Mutating a nanobody against arsenate reductase

Our target is arsenate reductase from Bacteroidota: MEDKIYHLSTCDTNRKILAEVKPGKKVKQINIKENNISEEDLDYVAEQLGGYEQVFSRKAQKYRKLGLHERELSEQEIKQLILEEYTFLKRPVSIINGKAFAGYTKEMVEGLKAELHAKKK

We start from this nanobody, numbered sequentially along the chain: QVQLVESGGGLVQAGGSLRLSCAASESTISGYTRGWFRQAPGPEREFVATIFPKNGFTYYRNSVKGRFTISRDNAKNTVYLQMNNMKPEDTAVYYCAAWSSLFGDLRGGFDYWGQGTQVTVSS

Predicted starting complex, target first:
Amino acid sequence: MEDKIYHLSTCDTNRKILAEVKPGKKVKQINIKENNISEEDLDYVAEQLGGYEQVFSRKAQKYRKLGLHERELSEQEIKQLILEEYTFLKRPVSIINGKAFAGYTKEMVEGLKAELHAKKK
Amino acid sequence: QVQLVESGGGLVQAGGSLRLSCAASESTISGYTRGWFRQAPGPEREFVATIFPKNGFTYYRNSVKGRFTISRDNAKNTVYLQMNNMKPEDTAVYYCAAWSSLFGDLRGGFDYWGQGTQVTVSS
Repeated sequence: MEDKIYHLSTCDTNRKILAEVKPGKKVKQINIKENNISEEDLDYVAEQLGGYEQVFSRKAQKYRKLGLHERELSEQEIKQLILEEYTFLKRPVSIINGKAFAGYTKEMVEGLKAELHAKKK
Repeated sequence: QVQLVESGGGLVQAGGSLRLSCAASESTISGYTRGWFRQAPGPEREFVATIFPKNGFTYYRNSVKGRFTISRDNAKNTVYLQMNNMKPEDTAVYYCAAWSSLFGDLRGGFDYWGQGTQVTVSS
């Protein structure tokens, strides 16, 4: 599994996280506006984190206008929404040493940083 | 300048069917997400159905799921709403919309709207 970080290059939070964790040259950084998450990577991250719900963002302005808040979405519906539209993906999403991270909580950012630098001792 | 034109509205008996069409004036809309909204008397348009451009994923308001089907014909730049088993509560002006991004403009980001077509379901 290739080490990679999916991010949005115009997002200040994502830029600050990347500056803090310092992924290094070997980690592929993918701007989700240009290349959304692949189905294979989405499935992998969702499995590790306990479902597509764990990588789904409700922050898009159209989330409420499409009525998505009015009912529970199935896991398959969430998967398809993320694949259709990058704004539904929590960001950043990382696969580092086969471990998945999603979002910008302190726990996730600290875990990502620790995994990126585990080899340095 | 893209224009969306709805057609197919009218009066139908409860339990009946109608098919709405939404034709777009330009093929540049082929990569856009398309949807149907409706407005009964009241302040807000409510979401009805969406069809996404890449894999053709569709999403429906719960109250119409199983009764309504959104589809598209890219060669004609047209989106359809097949409405079956209609109920009096489906009575509304139906609007089609198109958008290319889910990130907002000042109003929450639907790029184009049609002018609407009236659908009336009598009991």

Every structure and every verdict on binding here comes from computation, not from experiment.

We begin with F to L at position 52, in the nanobody's CDR2, and the mutant ranks worse. F52 rests against the target's L81 and E84, whereas leucine yields no reliable pose. The flat ring may provide a fit that a branched chain cannot, and we keep it.

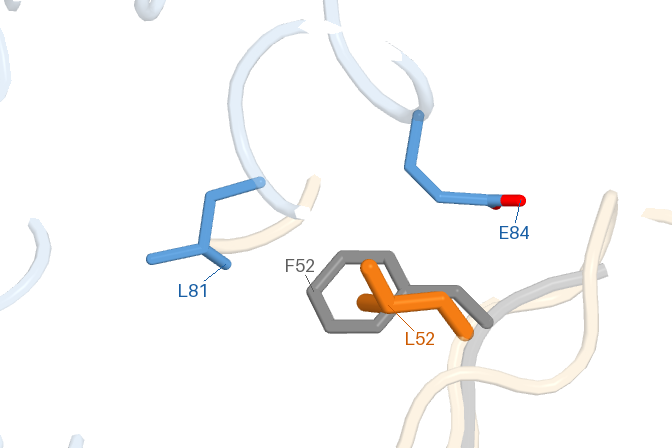
F to L at position 52 beside L81 and E84, with the old side chain gray, the new one orange and target residues blue. In every panel, a dashed line is a polar contact in that particular model; the text counts only contacts that most of the models share.

Next comes F to Y at position 103, in CDR3, which also ranks worse. F103 lies against the target's T87. Tyrosine adds only a hydroxyl, yet the complex can no longer be placed with confidence, so we set it aside.

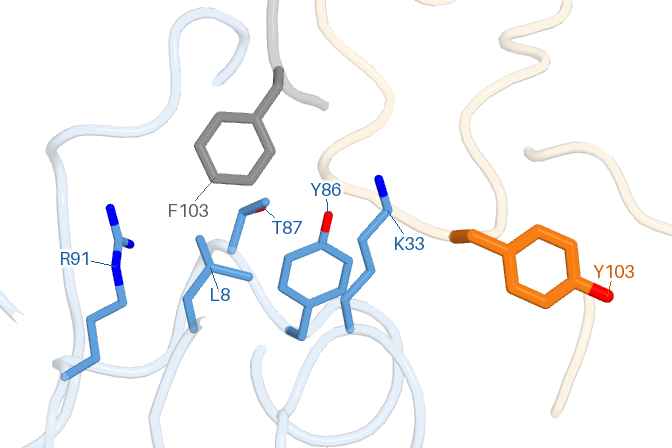
F to Y at position 103, laid onto the parent's pose, near target L8, K33, Y86, T87 and R91.

With F to S at position 103, the design ranks far better. Serine gives up T87 and has no lasting contact of its own, but the binder's F52, W99 and S101 all gain contact with the target's E85, W99 through a hydrogen bond. Perhaps a bulky ring here keeps the loop from settling. This mutant becomes the parent sequence, our best so far and the basis for the next mutation.

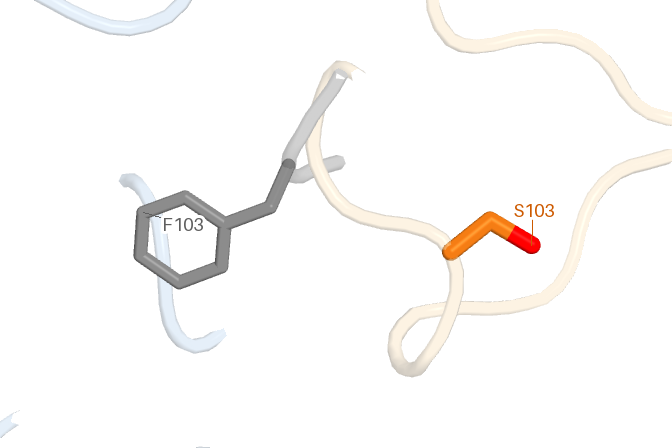
F to S at position 103, with the old binder laid onto the new pose and no target residue close enough to draw.

F to R at position 52 ranks far worse than that parent. The ring now lies against the target's L81, E84 and E85, and you might expect arginine to pair with a glutamate. Instead, no dependable pose emerges, suggesting again that ring shape matters here. F52 stays.

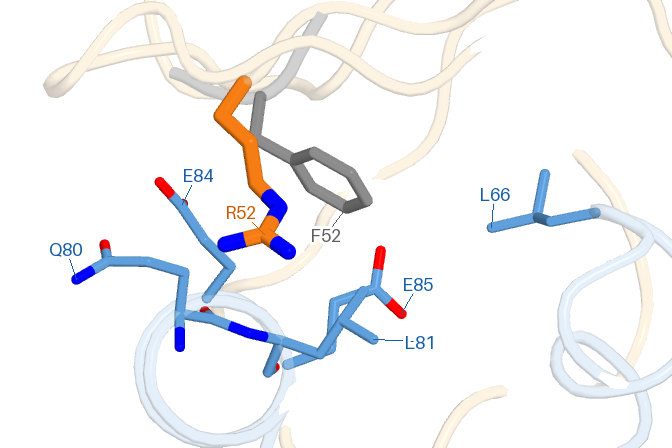
F to R at position 52, laid onto the parent's pose, near target L66, Q80, L81, E84 and E85.

For S to K at position 101, the ranking is far worse. The binder's small serine sits against the target's E85, while the lysine mutant has no convincing pose. Its charge is complementary, but the long chain may not fit, so we retain serine.

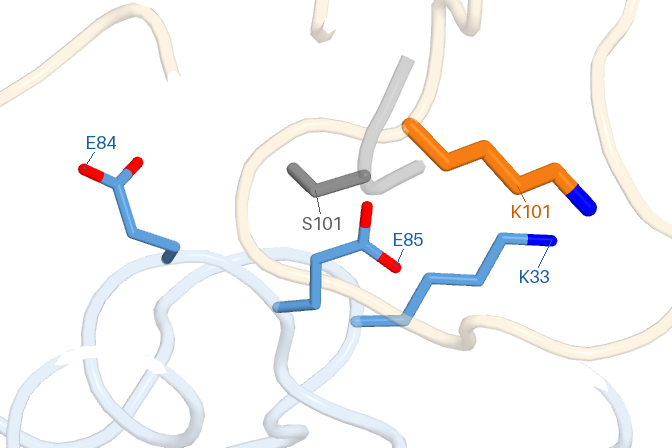
S to K at position 101, laid onto the parent's pose, near target K33, E84 and E85.

Now we pair K to I at position 54 with R to E at position 107, and the mutant ranks better. I54 loses the lysine's hydrogen bond to the backbone of the target's L83, but keeps its packing and backbone hydrogen bond with E84. The binder's G56 and F57 gain backbone hydrogen bonds to E84 too, although F52 and W99 let go of E85. R107 had no stable partner, and E107 only grazes the target's Q61 and K65, where a negative charge may be more welcome. We cannot divide the credit, and both mutations enter the parent sequence.

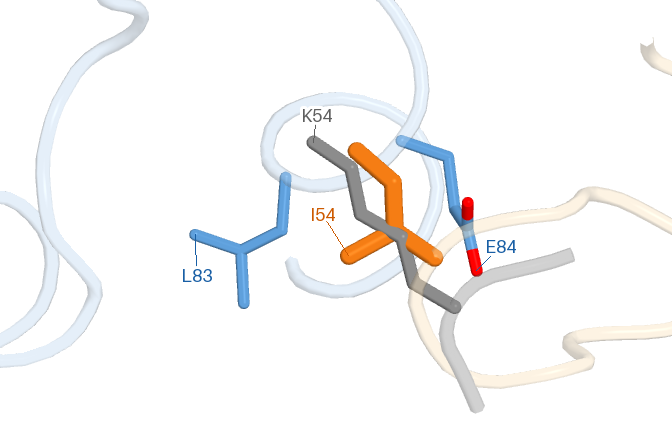
K to I at position 54, with target L83 and E84.

F to Y at position 110, in CDR3, ranks far worse. Phenylalanine lies against the target's K62 and K65, whose long carbon chains can support a ring. Tyrosine leaves them and just brushes L66, while the binder's G109 loses its backbone hydrogen bond to K62. The hydroxyl seems hard to accommodate, and F110 remains.

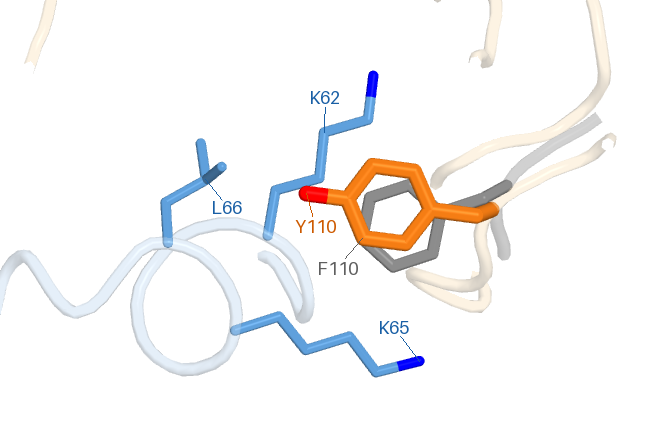
F to Y at position 110, with target K62, K65 and L66.

With Y to N at position 59, in CDR2, the ranking is about the same. Tyrosine covers the target's L68, R71 and L73. Asparagine keeps L68 and hydrogen bonds to R71 and the backbone of L66, so polar contacts may compensate for the lost ring. The parent sequence is unchanged.

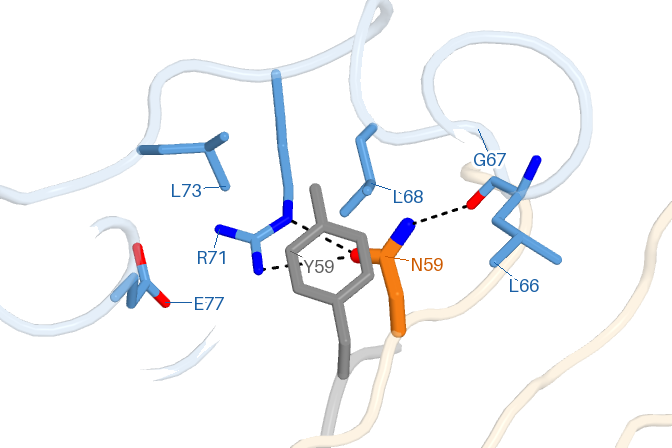
Y to N at position 59, with target L66, G67, L68, R71, L73 and E77.

The mutant with L to P at position 106, in CDR3, ranks better. Leucine hardly reached the target's Q61, whereas proline nestles against Y86, and the binder's L102 picks up the target's K33. Proline stacks well on aromatic rings and restricts the backbone, and either property could help. We carry it into the parent sequence.

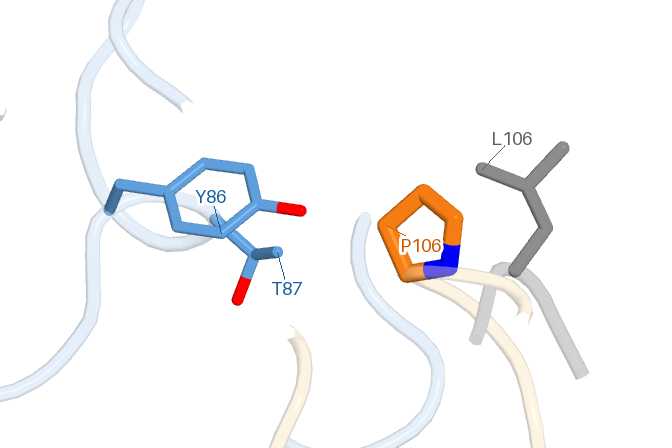
L to P at position 106, with target Y86 and T87.

Combining I to E at position 54 with F to Y at position 57 ranks far worse. In the parent, both residues touch the target's E84, and F57 also spans E77, Q80 and L81. The mutant has no trustworthy pose. Repulsion between the new glutamate and E84 is plausible, but this pair cannot prove it. We keep neither mutation.

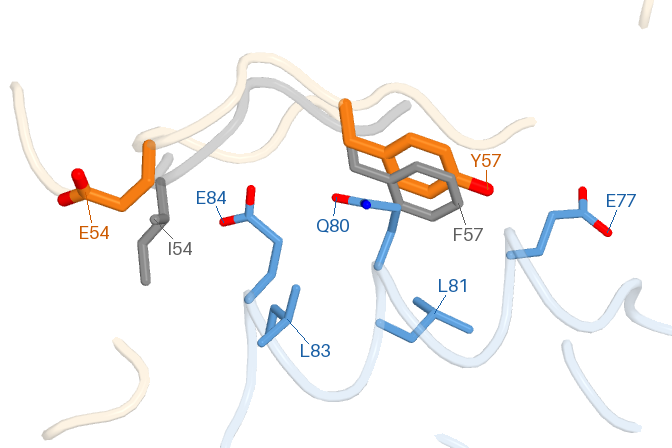
I to E at position 54 and F to Y at position 57, with target E77, Q80, L81, L83 and E84.

L to S at position 102, together with G to E at position 109, ranks worse. Leucine's packing against the target's K33 dwindles to serine's faint contact with K33 and Y86. E109 preserves the backbone hydrogen bond to the target's K62, but the binder's E107 and G108 lose theirs to Q61 and K62, with G108 switching to K65. Lost packing or a less flexible loop could be responsible, and both mutations are dropped.

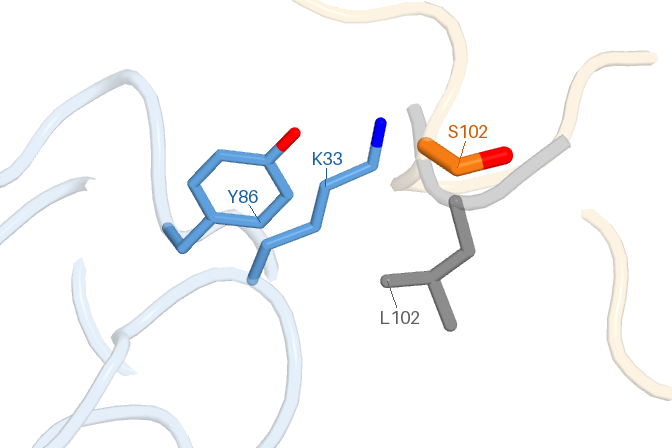
L to S at position 102, with target K33 and Y86.

When we try S to H at position 101, the design ranks worse. In this parent, serine hydrogen bonds to the target's E85, and it meets Y86 through both packing and a backbone hydrogen bond. Histidine retains only the packing. As with lysine, size is a likely problem, and serine stays.

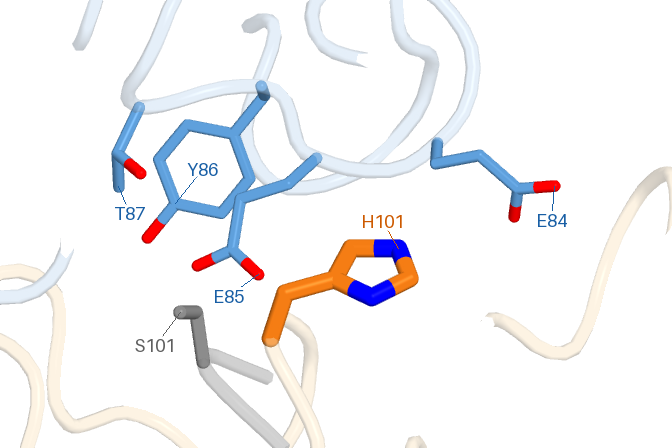
S to H at position 101, with target E84, E85, Y86 and T87.

F to M at position 57 ranks far worse. Of the target's E77, Q80, L81 and E84, methionine holds only Q80, and the backbone hydrogen bonds from binder positions 56 and 57 to E84 disappear. A flexible chain apparently cannot replace the broad ring, so we discard it.

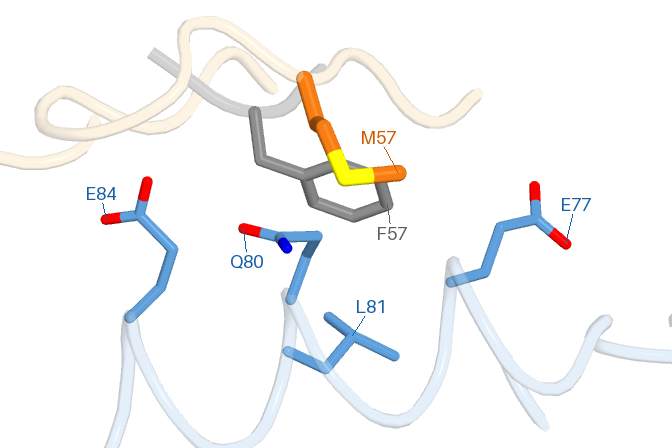
F to M at position 57, with target E77, Q80, L81 and E84.

The ranking is also far worse for W to F at position 99, in CDR3. Tryptophan bridges the target's K62 and L66, but the smaller ring reaches only L66, and the binder's S101 loses its hydrogen bonds to E85 and Y86. A new salt bridge from the binder's D111 to the target's K65 is not enough. We keep tryptophan, which may brace the loop.

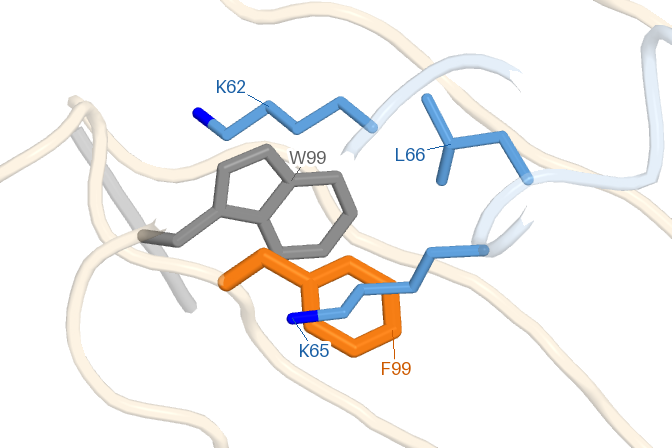
W to F at position 99, with target K62, K65 and L66.

Pairing W to E at position 99 with S to L at position 101 ranks far worse. Glutamate trades the ring's packing for a salt bridge to the target's K62, but also sits near the like-charged E85. Leucine loses serine's hydrogen bonds and scarcely meets E84. Either could account for the decline, and neither is kept.

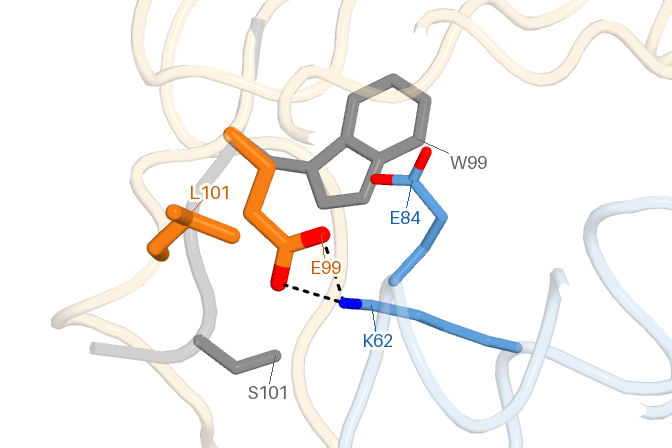
W to E at position 99 and S to L at position 101, with the old binder laid onto the new pose, near target K62 and E84.

On its own, F to Y at position 57 ranks worse. Tyrosine keeps all of phenylalanine's contacts with the target's E77, Q80, L81 and E84, so the contacts do not explain the result. The decline is smaller than when E54 came with it, which suggests that glutamate added its own cost. F57 remains.

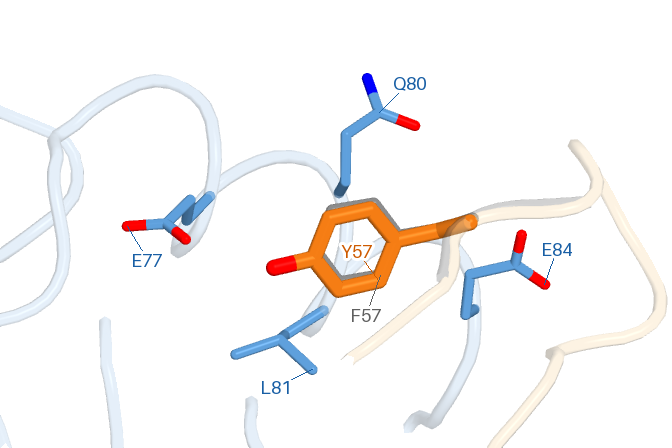
F to Y at position 57, with target E77, Q80, L81 and E84.

I to D at position 54, along with G to R at position 109, ranks far worse. Aspartate still touches the target's E84 but brings a like charge, and binder positions 54, 56 and 57 lose their backbone hydrogen bonds to it. R109 gives up glycine's hydrogen bond to the target's K62 and only skims K62 and K65, both positive like itself. Repulsion could act at either site, and we keep neither mutation.

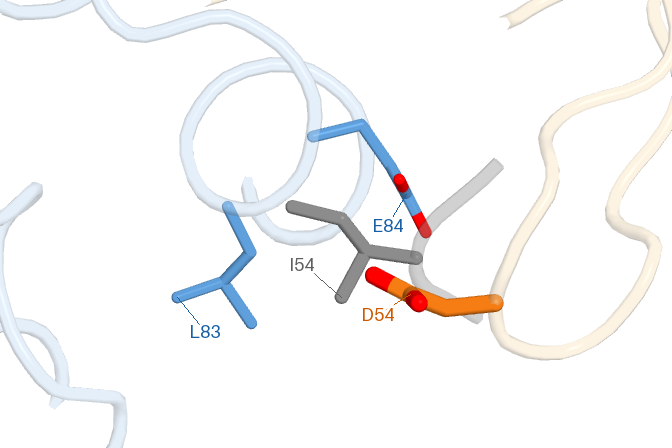
I to D at position 54, with target L83 and E84.

Our best design, then, is the parent sequence carrying I54, S103, P106 and E107. It ranks far better than the start, with a confidently predicted interface: QVQLVESGGGLVQAGGSLRLSCAASESTISGYTRGWFRQAPGPEREFVATIFPINGFTYYRNSVKGRFTISRDNAKNTVYLQMNNMKPEDTAVYYCAAWSSLSGDPEGGFDYWGQGTQVTVSS

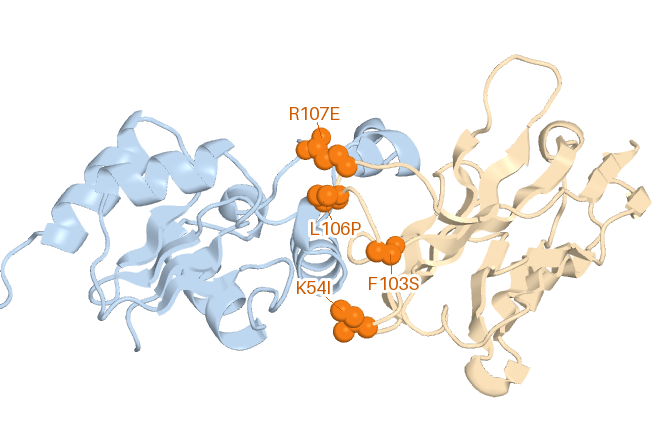
The final complex, with the target pale blue, the binder pale orange and the side chains that differ from the start as orange spheres.

So what does this target want? In CDR2, the predictions favor phenylalanines at 52 and 57 against the target's L81 and E84, with the backbone of positions 54 to 57 hydrogen bonding to E84. Position 59 accepts tyrosine or asparagine. In CDR3, they favor the large W99 and the nonpolar F110 against the target's K62 and L66, a small polar S101 beside E85, and P106 on Y86. Position 103 does better with serine than with a ring. I54, L102, E107 and G109 belong to the favored design, although they were only tested in paired mutations.

The predictions argue against adding hydroxyls to the rings at 57 and 110, shrinking W99 or enlarging S101, and, less certainly, against an acid at 54. Although this surface is rich in charges, it appears to reward close fit and backbone hydrogen bonds more than simply supplying the opposite charge.